# Designing a minibinder against chorismate mutase

The target is chorismate mutase from Hyphomicrobiales.

Target sequence: MADGQQTTLPQLREVIDRIDRDLVTLIAERVRCLDQVIAVKTREGIPAAIPERVEEVVAHVRAEAEAAGVPPDLAEMLWRSLIGWSITYEEGHLKSAKS

Starting binder sequence: QSLSEDIQAMADMLKILGYANLLEIAEEEGDIELYREVLERFREKIEALRDNPNFADAYRQARRFLREYERRLEEMERRAS

In silico complex, binder last:
């Protein structure tokens, strides 16, 4: 009757689709937060990139990945890409705001 | 490269991490069916990065992981036969 086969493809798709929607929403929120950070940095003359902070974030991400069983090198590479995008976004808007 | 396209690409990168976690779990549990289905989604999200130049390096590196997970699937299928 119940063969103990637990997870099916339709069940996985539903979970993944929900996660996908949440991730897009969270990334959009993160970008809106960057807009607020840009406004503060513009007023105070603070630069977008802080290399020491980037390395601290990467070390944390690697540790979290290892604890969760995700390859730390994959997690680091993807997070560095995300961080790099965020810095470029801030730099572009800081320069535009200085007119 | 619109902001919307970049937001989607970043979401796709985070999905790739989530799928990698599921692949590791499926392998540990010996659930080949789950592994195979998640691998298809993992591949799809990596390929979605192909055309966004802001994430070209992420695409190249993620493909290395794709090949490794494909190799593991072959091994699991051999052991199940």

All structures and outcomes here come from computational predictions of the interface, not from measurements.

## 1. Ala11Glu and Glu24Asp

Problem: What do Ala11Glu and Glu24Asp, both in helix 1, do to the starting binder?

Solution: The design ranks far worse, so the starting binder remains the parent, the best design so far. No reliable bound structure emerges. In the parent, Ala11 rests against target Leu23 and Val24, while Glu24 only grazes target Gly69 and Pro71. A larger, charged side chain on that hydrophobic patch is the likelier cause.

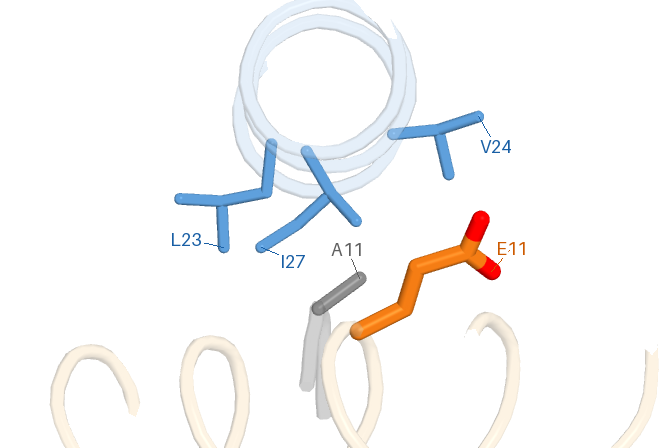
Ala11Glu beside target Leu23, Val24 and Ile27, with the old side chain gray, the new one orange and target residues blue. Each close-up shows one of several predicted models, with close polar atoms joined by dashes; some don't hold up in repeat predictions, and the text doesn't count them.

## 2. Asn21Gln, Phe42Met and Gln61Phe

Problem: How does the binder fare with one replacement per helix: Asn21Gln, Phe42Met and Gln61Phe?

Solution: It is predicted to bind better and becomes the parent. Gln21 preserves the hydrogen bond to the target's Ala68 backbone and the contact with its Val70. Met42 brushes target Leu74. Where Gln61 met only target Met77, the phenylalanine ring also covers Asp73 and Leu74.

Elsewhere, binder Tyr19 gains a hydrogen bond to target Asp20, binder Leu22 meets target Ile16, and binder Glu37 forms a salt bridge with target Arg13. No single replacement can take the credit.

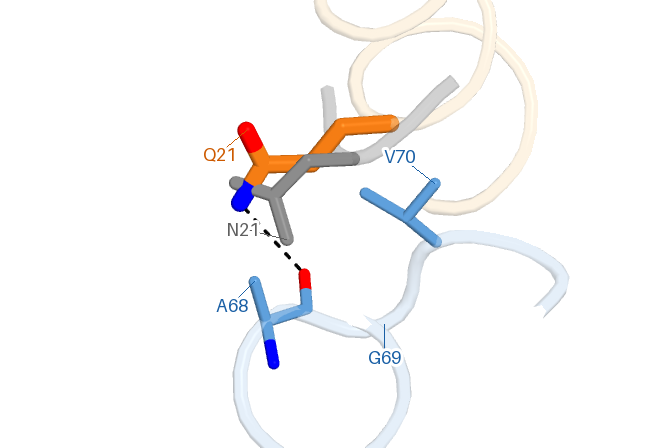
Asn21Gln beside target Ala68, Gly69 and Val70.

## 3. Leu22Phe and Phe55Tyr

Problem: What follows from Leu22Phe in helix 1 and Phe55Tyr in a loop?

Solution: The pair ranks far worse than the parent, and the binder cannot be placed with confidence. The parent's Leu22 lies against target Ile16, and its Phe55 against target Ser81 and Trp85. Added bulk at the first site or a hydroxyl at the second may spoil the fit.

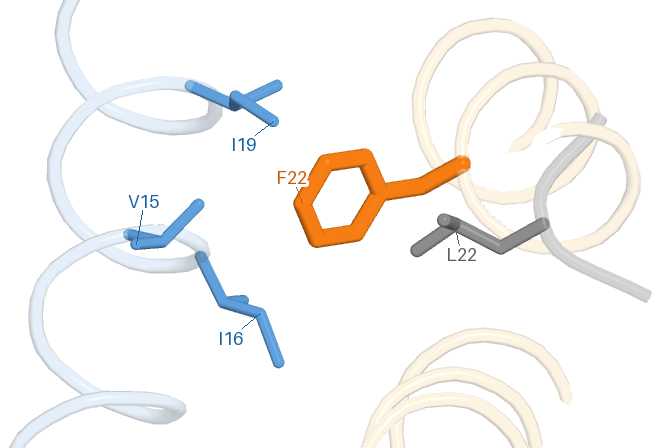
Leu22Phe near target Val15, Ile16 and Ile19.

## 4. Met10Leu and Gln21Arg

Problem: How does helix 1 respond to Met10Leu and Gln21Arg?

Solution: The design is predicted to bind more weakly, and the parent stays. Leu10 touches target Ile27, Leu82 and Trp85 as methionine did, and Arg21 keeps glutamine's contacts. Binder Leu3 gains target Tyr89, while binder Phe55 loses target Ser81. These small shifts do not clearly explain the decline.

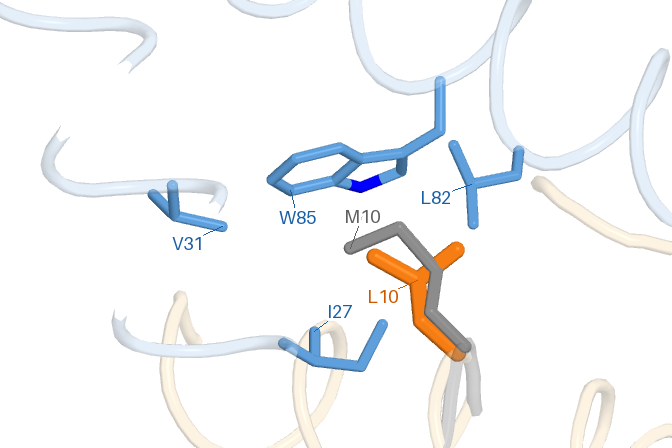
Met10Leu among target Ile27, Val31, Leu82 and Trp85.

## 5. Leu17Arg and Asp31Gly

Problem: What happens with Leu17Arg in helix 1 and Asp31Gly in a loop?

Solution: Together they are predicted to be very harmful, and neither is kept. Leu17 nestles against target Leu74, Ala75 and Leu78, whereas arginine leaves all three for Val70, probably because its charge suits that greasy surface poorly. Binder Tyr19 and Arg41 also lose their polar links to target Asp20 and Asp17. Position 31 has no stable contact either way.

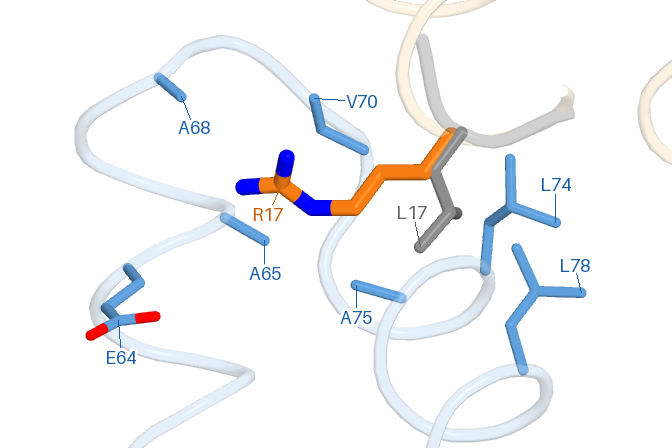
Leu17Arg with target Val70, Leu74, Ala75 and Leu78.

## 6. Ala11Leu and Asp31Ile

Problem: What is the effect of two hydrophobic replacements, Ala11Leu and Asp31Ile?

Solution: This design ranks far worse and is set aside. Leu11 still meets target Leu23 and Val24, but binder Ile7 loses target Ile27 and Ala28, and binder Leu3 trades target Val31 for Tyr89. The new Ile31 makes no lasting contact. Leucine may wedge helix 1 away from the target, which, together with design 1, suggests that position 11 needs to stay small.

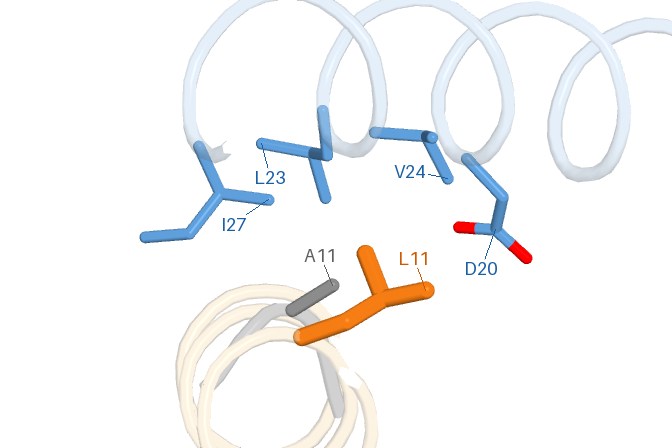
Ala11Leu beside target Asp20, Leu23, Val24 and Ile27.

## 7. Leu17Ile and Asn54Trp

Problem: How do Leu17Ile and the loop replacement Asn54Trp compare with the parent?

Solution: They rank worse and are dropped. Trp54 lies against target Gly84, Trp85 and Thr88, where asparagine only skimmed Trp85. However, Ile17 holds just target Ala75 and Leu78, and both it and binder Phe61 lose target Leu74. Isoleucine branches closer to the backbone, so leucine's shape may matter as well as its hydrophobicity.

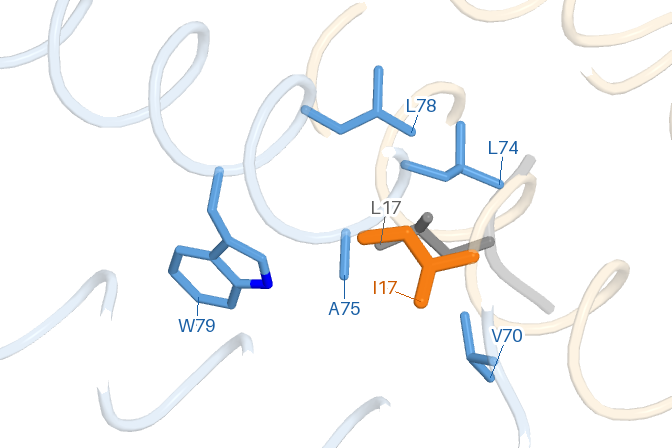
Leu17Ile near target Leu74, Ala75 and Leu78.

## 8. Glu37Asp and Phe61Lys

Problem: What comes of Glu37Asp in helix 2 and Phe61Lys in helix 3?

Solution: The pair is predicted to be harmless, ranking about level with the parent, which stays. The shorter Asp37 still forms the salt bridge with target Arg13. Lys61 keeps target Met77 but gives up Asp73 and Leu74, and a few contacts disappear elsewhere. The ring's broader coverage appears dispensable.

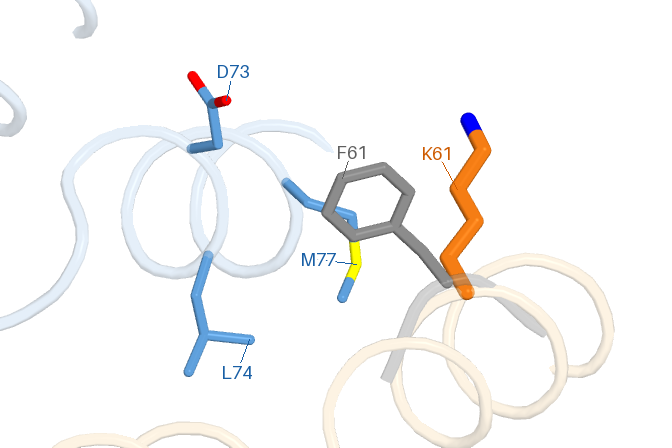
Phe61Lys beside target Asp73, Leu74 and Met77.

## 9. Ile7Val, Met10Tyr and Asp57Ile

Problem: Where do Ile7Val and Met10Tyr, with Asp57Ile in helix 3, leave the binder?

Solution: It ranks far worse, with no dependable model of the complex, so the parent stands. There, Ile7 covers target Ile27, Ala28 and Val31, Met10 fits among target Ile27, Leu82 and Trp85, and Asp57 hardly reaches target Met77. Shortening one hydrophobic side chain while making its neighbor a rigid ring plausibly disrupts this cluster.

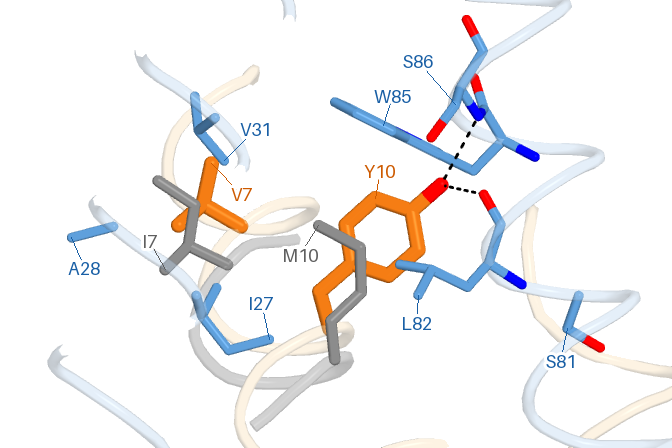
Met10Tyr and Ile7Val with target Ile27, Ala28, Val31, Leu82 and Trp85.

## 10. Asp6His and Met42Trp

Problem: What do Asp6His in helix 1 and Met42Trp in helix 2 bring?

Solution: They are predicted to be very harmful and are discarded. The binder's placement becomes uncertain, so only the parent's contacts offer clues. Its Asp6 both leans on and hydrogen-bonds to target Trp85, which histidine may fail to do. Tryptophan could also be too large at position 42, where methionine only brushes target Leu74.

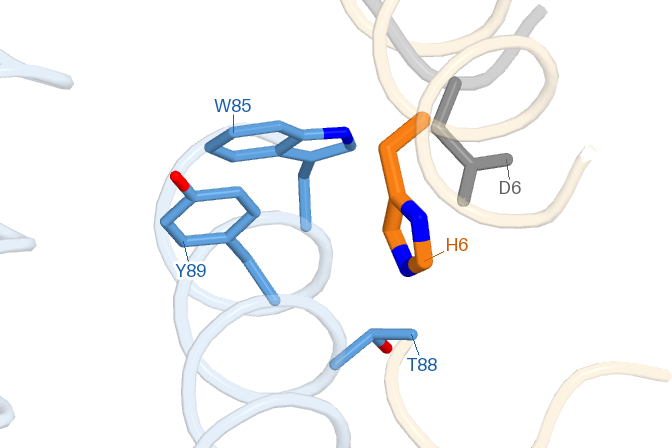
Asp6His near target Trp85, Thr88 and Tyr89.

## 11. Gly18Val and Arg41Gly

Problem: What results from Gly18Val in helix 1 together with Arg41Gly in helix 2?

Solution: The design is predicted to bind more tightly and becomes the new parent. Val18 reaches target Ile19, adding a hydrophobic contact that glycine lacked. Gly41 forfeits arginine's salt bridge with target Asp17. Meanwhile, target Asp20 exchanges its hydrogen bond from binder Tyr19 for a salt bridge with binder Lys45. The gain could come from the packing, the rearranged charge pairs or both.

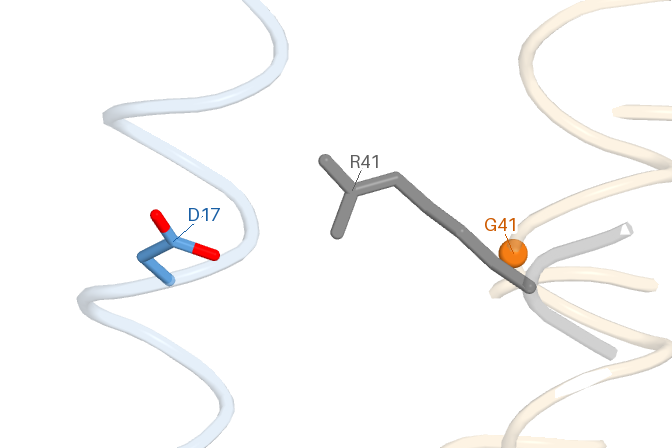
Arg41Gly beside target Asp17.

## 12. Ile16Thr, Glu37Asn and Phe55Tyr

Problem: How does this parent take Ile16Thr, Glu37Asn and Phe55Tyr?

Solution: The result ranks far worse, and none of the three is kept. In helix 1, Ile16 sat against target Leu78, which the smaller, polar threonine scarcely reaches. Neutral Asn37 keeps target Leu9 but loses the salt bridge to Arg13, and Tyr55 only skims target Trp85. Binder Leu14 also loses target Leu23 and Leu82. The damage may be shared, though Tyr55 also featured in design 3's steep decline.

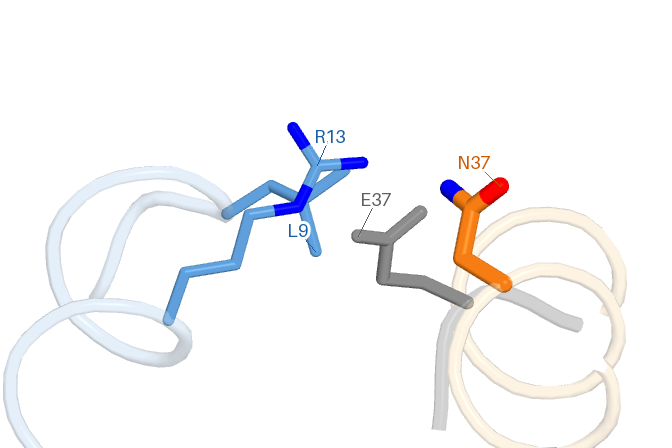
Glu37Asn with target Leu9 and Arg13.

## 13. Lys15Ala and Ile25Arg

Problem: What happens when Lys15Ala and Ile25Arg move a positive charge along helix 1?

Solution: The pair is predicted to be helpful, and both replacements pass into the parent. Lys15 lay against target Asp20 and Leu23, which alanine only grazes, and position 25 has no persistent target contact before or after. The contacts do not explain the gain. Alanine's preference for helices, or a more polar exposed surface, might contribute.

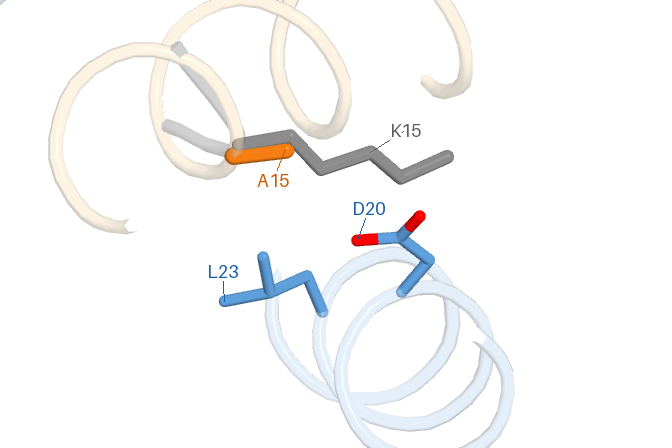
Lys15Ala near target Asp20 and Leu23.

## 14. Asp6Phe, Ala20Met and Lys45Tyr

Problem: How do the binder replacements Asp6Phe, Ala20Met and Lys45Tyr turn out?

Solution: They rank far worse than the parent and yield no trustworthy bound structure. Phenylalanine cannot make Asp6's hydrogen bond to target Trp85, nor tyrosine Lys45's salt bridge to target Asp20. Methionine adds bulk where Ala20 lightly touched target Pro71 and Leu74. Any of these could matter, although losing Asp6 echoes design 10.

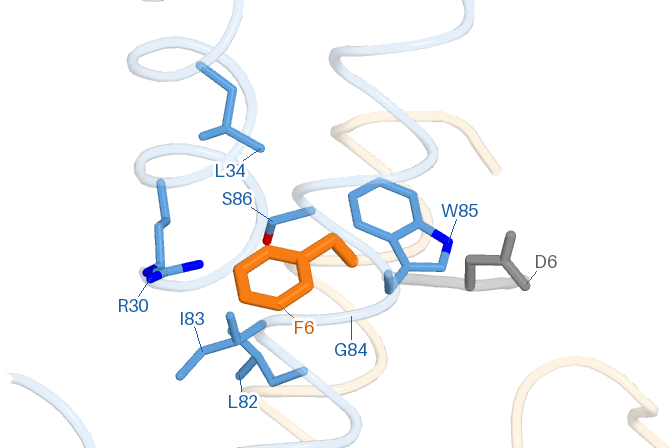
Asp6Phe, with the variant laid onto the parent's pose, near target Arg30, Leu34, Leu82 and Trp85.

## 15. Phe61Gln and Glu74Arg

Problem: What do Phe61Gln and Glu74Arg do in helix 3?

Solution: The design ranks about the same, and the parent is retained. Gln61, the starting residue, touches only target Met77, and binder position 74 stays out of steady contact. Binder Ile16 picks up target Leu74, perhaps compensating. Like design 8, this suggests that Phe61 was not the main source of design 2's gain.

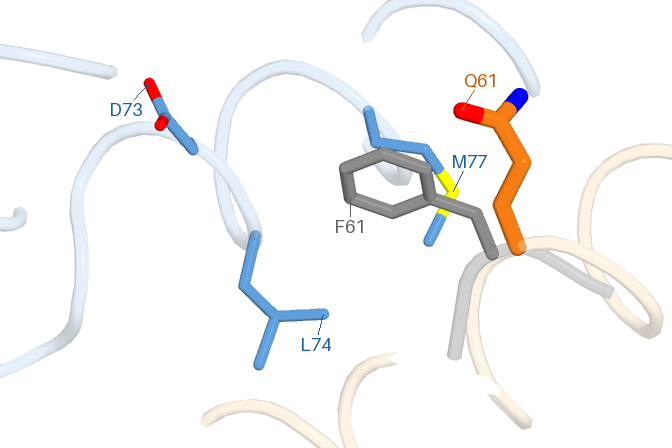
Phe61Gln beside target Asp73, Leu74 and Met77.

## 16. Leu14His, Phe55Trp and Phe61Val

Problem: How does the binder fare with Leu14His, Phe55Trp and Phe61Val?

Solution: It is predicted to bind far worse, so the parent stays. Leu14, in the middle of helix 1, contacts target Leu23, Ile27, Trp79 and Leu82, while the more polar histidine keeps only Ile27 and Leu82. Trp55 adds target Ser81, and Val61 loses target Asp73. Since position 61 has tolerated other residues, His14 is a likely cause, though the bulkier Trp55 cannot be excluded.

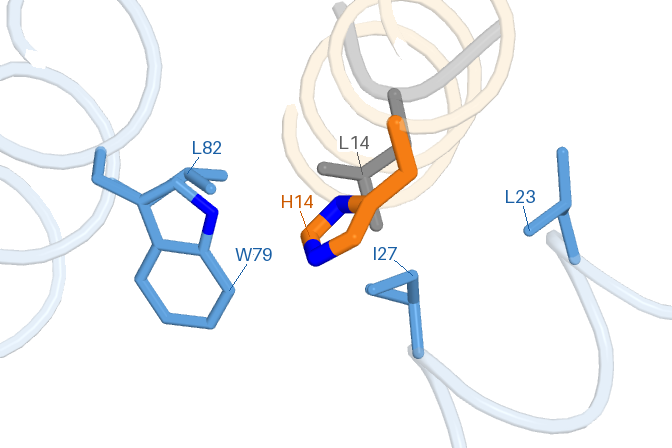
Leu14His among target Leu23, Ile27, Trp79 and Leu82.

## 17. Ala15Lys, Gln21Arg and Met42Phe

Problem: What if Ala15Lys and Met42Phe restore two starting residues, alongside Gln21Arg?

Solution: The design ranks worse and is not carried forward. Lys15 lies along target Ile16, Ile19, Asp20 and Leu23, hydrogen-bonding to the Ile16 backbone and forming a salt bridge with Asp20. Arg21 adds packing against target Ala68, and Phe42 settles on target Leu74. These richer contacts do not explain the loss. Fixing long, charged side chains in place and stripping their water may cost more than it returns.

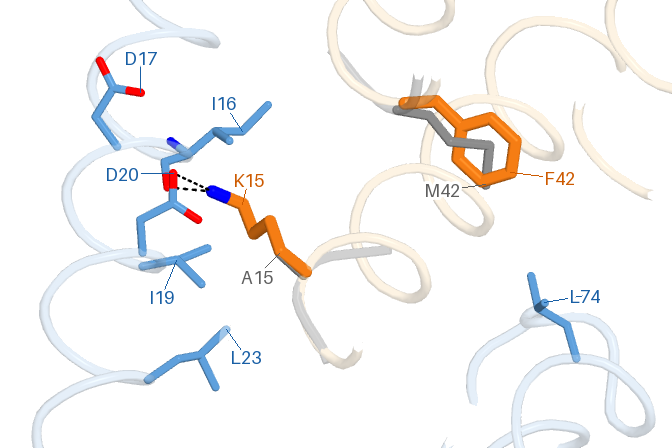
Ala15Lys and Met42Phe with target Ile16, Ile19, Asp20, Leu23 and Leu74.

## 18. Met10Trp, Ile16Phe and Leu34Ala

Problem: What is the outcome of Met10Trp and Ile16Phe in helix 1, with Leu34Ala in helix 2?

Solution: The design is predicted to bind far more weakly than the parent. Both rings keep the old contacts, and Trp10 adds target Ser81. However, binder Met13 loses target Ser81 and Leu82, and binder Leu14 loses target Leu23, as though the rings crowd out their neighbors. Ala34 also gives up most of leucine's hold on target Leu9 and Leu12.

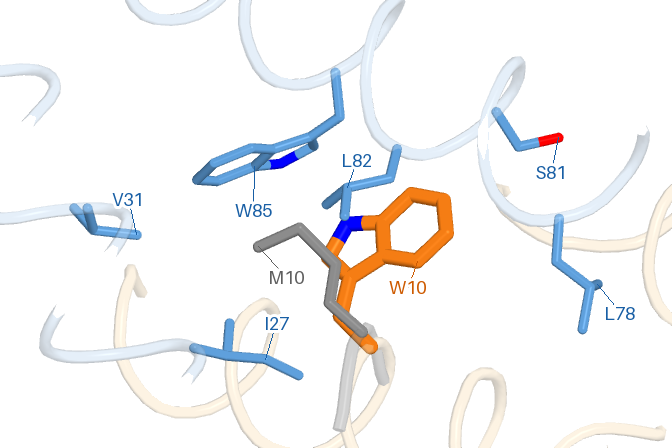
Met10Trp among target Ile27, Ser81, Leu82 and Trp85.

## The best design

Design 13 is the best overall, ranking far better than the start, with a confidently predicted interface. It carries Lys15Ala, Gly18Val, Asn21Gln, Ile25Arg, Arg41Gly, Phe42Met and Gln61Phe.

Final binder sequence: QSLSEDIQAMADMLAILVYAQLLERAEEEGDIELYREVLEGMREKIEALRDNPNFADAYRFARRFLREYERRLEEMERRAS

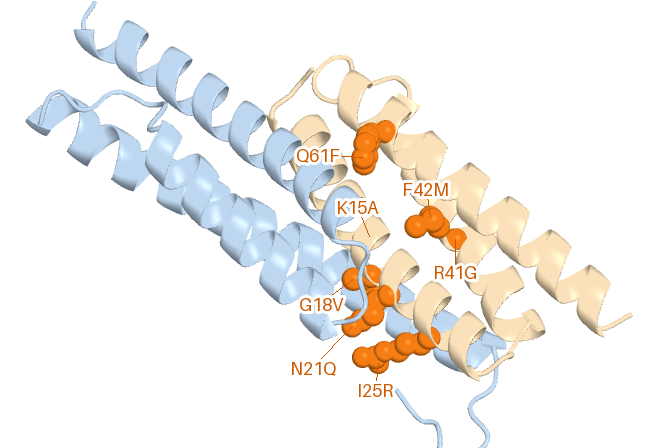
The final complex, with the target pale blue, the binder pale orange and side chains that differ from the start as orange spheres.

## What this target wants from a binder

Every design combines replacements, so preferences at single positions are inferences. Above all, the predictions favor a closely fitted hydrophobic face on helix 1. Binder Ile7, Met10, Met13, Leu14, Ile16 and Leu17 cover a target surface built around Leu23, Ile27, Leu74, Leu78, Leu82 and Trp85. Position 11 appears to need a small residue such as alanine, position 10 a flexible methionine, and position 17 the shape of leucine.

Around that core, the favored designs keep hydrogen bonds from binder Asp6 to target Trp85 and from binder Gln21 to the target's Ala68 backbone. In the best one, an acid at 37 pairs with target Arg13 and a lysine at 45 with target Asp20. Binder Leu22 covers target Ile16, binder Leu34 covers target Leu9 and Leu12, and binder Phe55 rests on target Trp85. Position 61 is permissive, accepting phenylalanine, glutamine or lysine.

The predictions disfavor charged or polar residues in the hydrophobic face, aromatic rings at 6, 10, 16 or 22, larger rings at 55, and arginine at 21. They favor preserving the fit of helix 1 over simply adding contacts.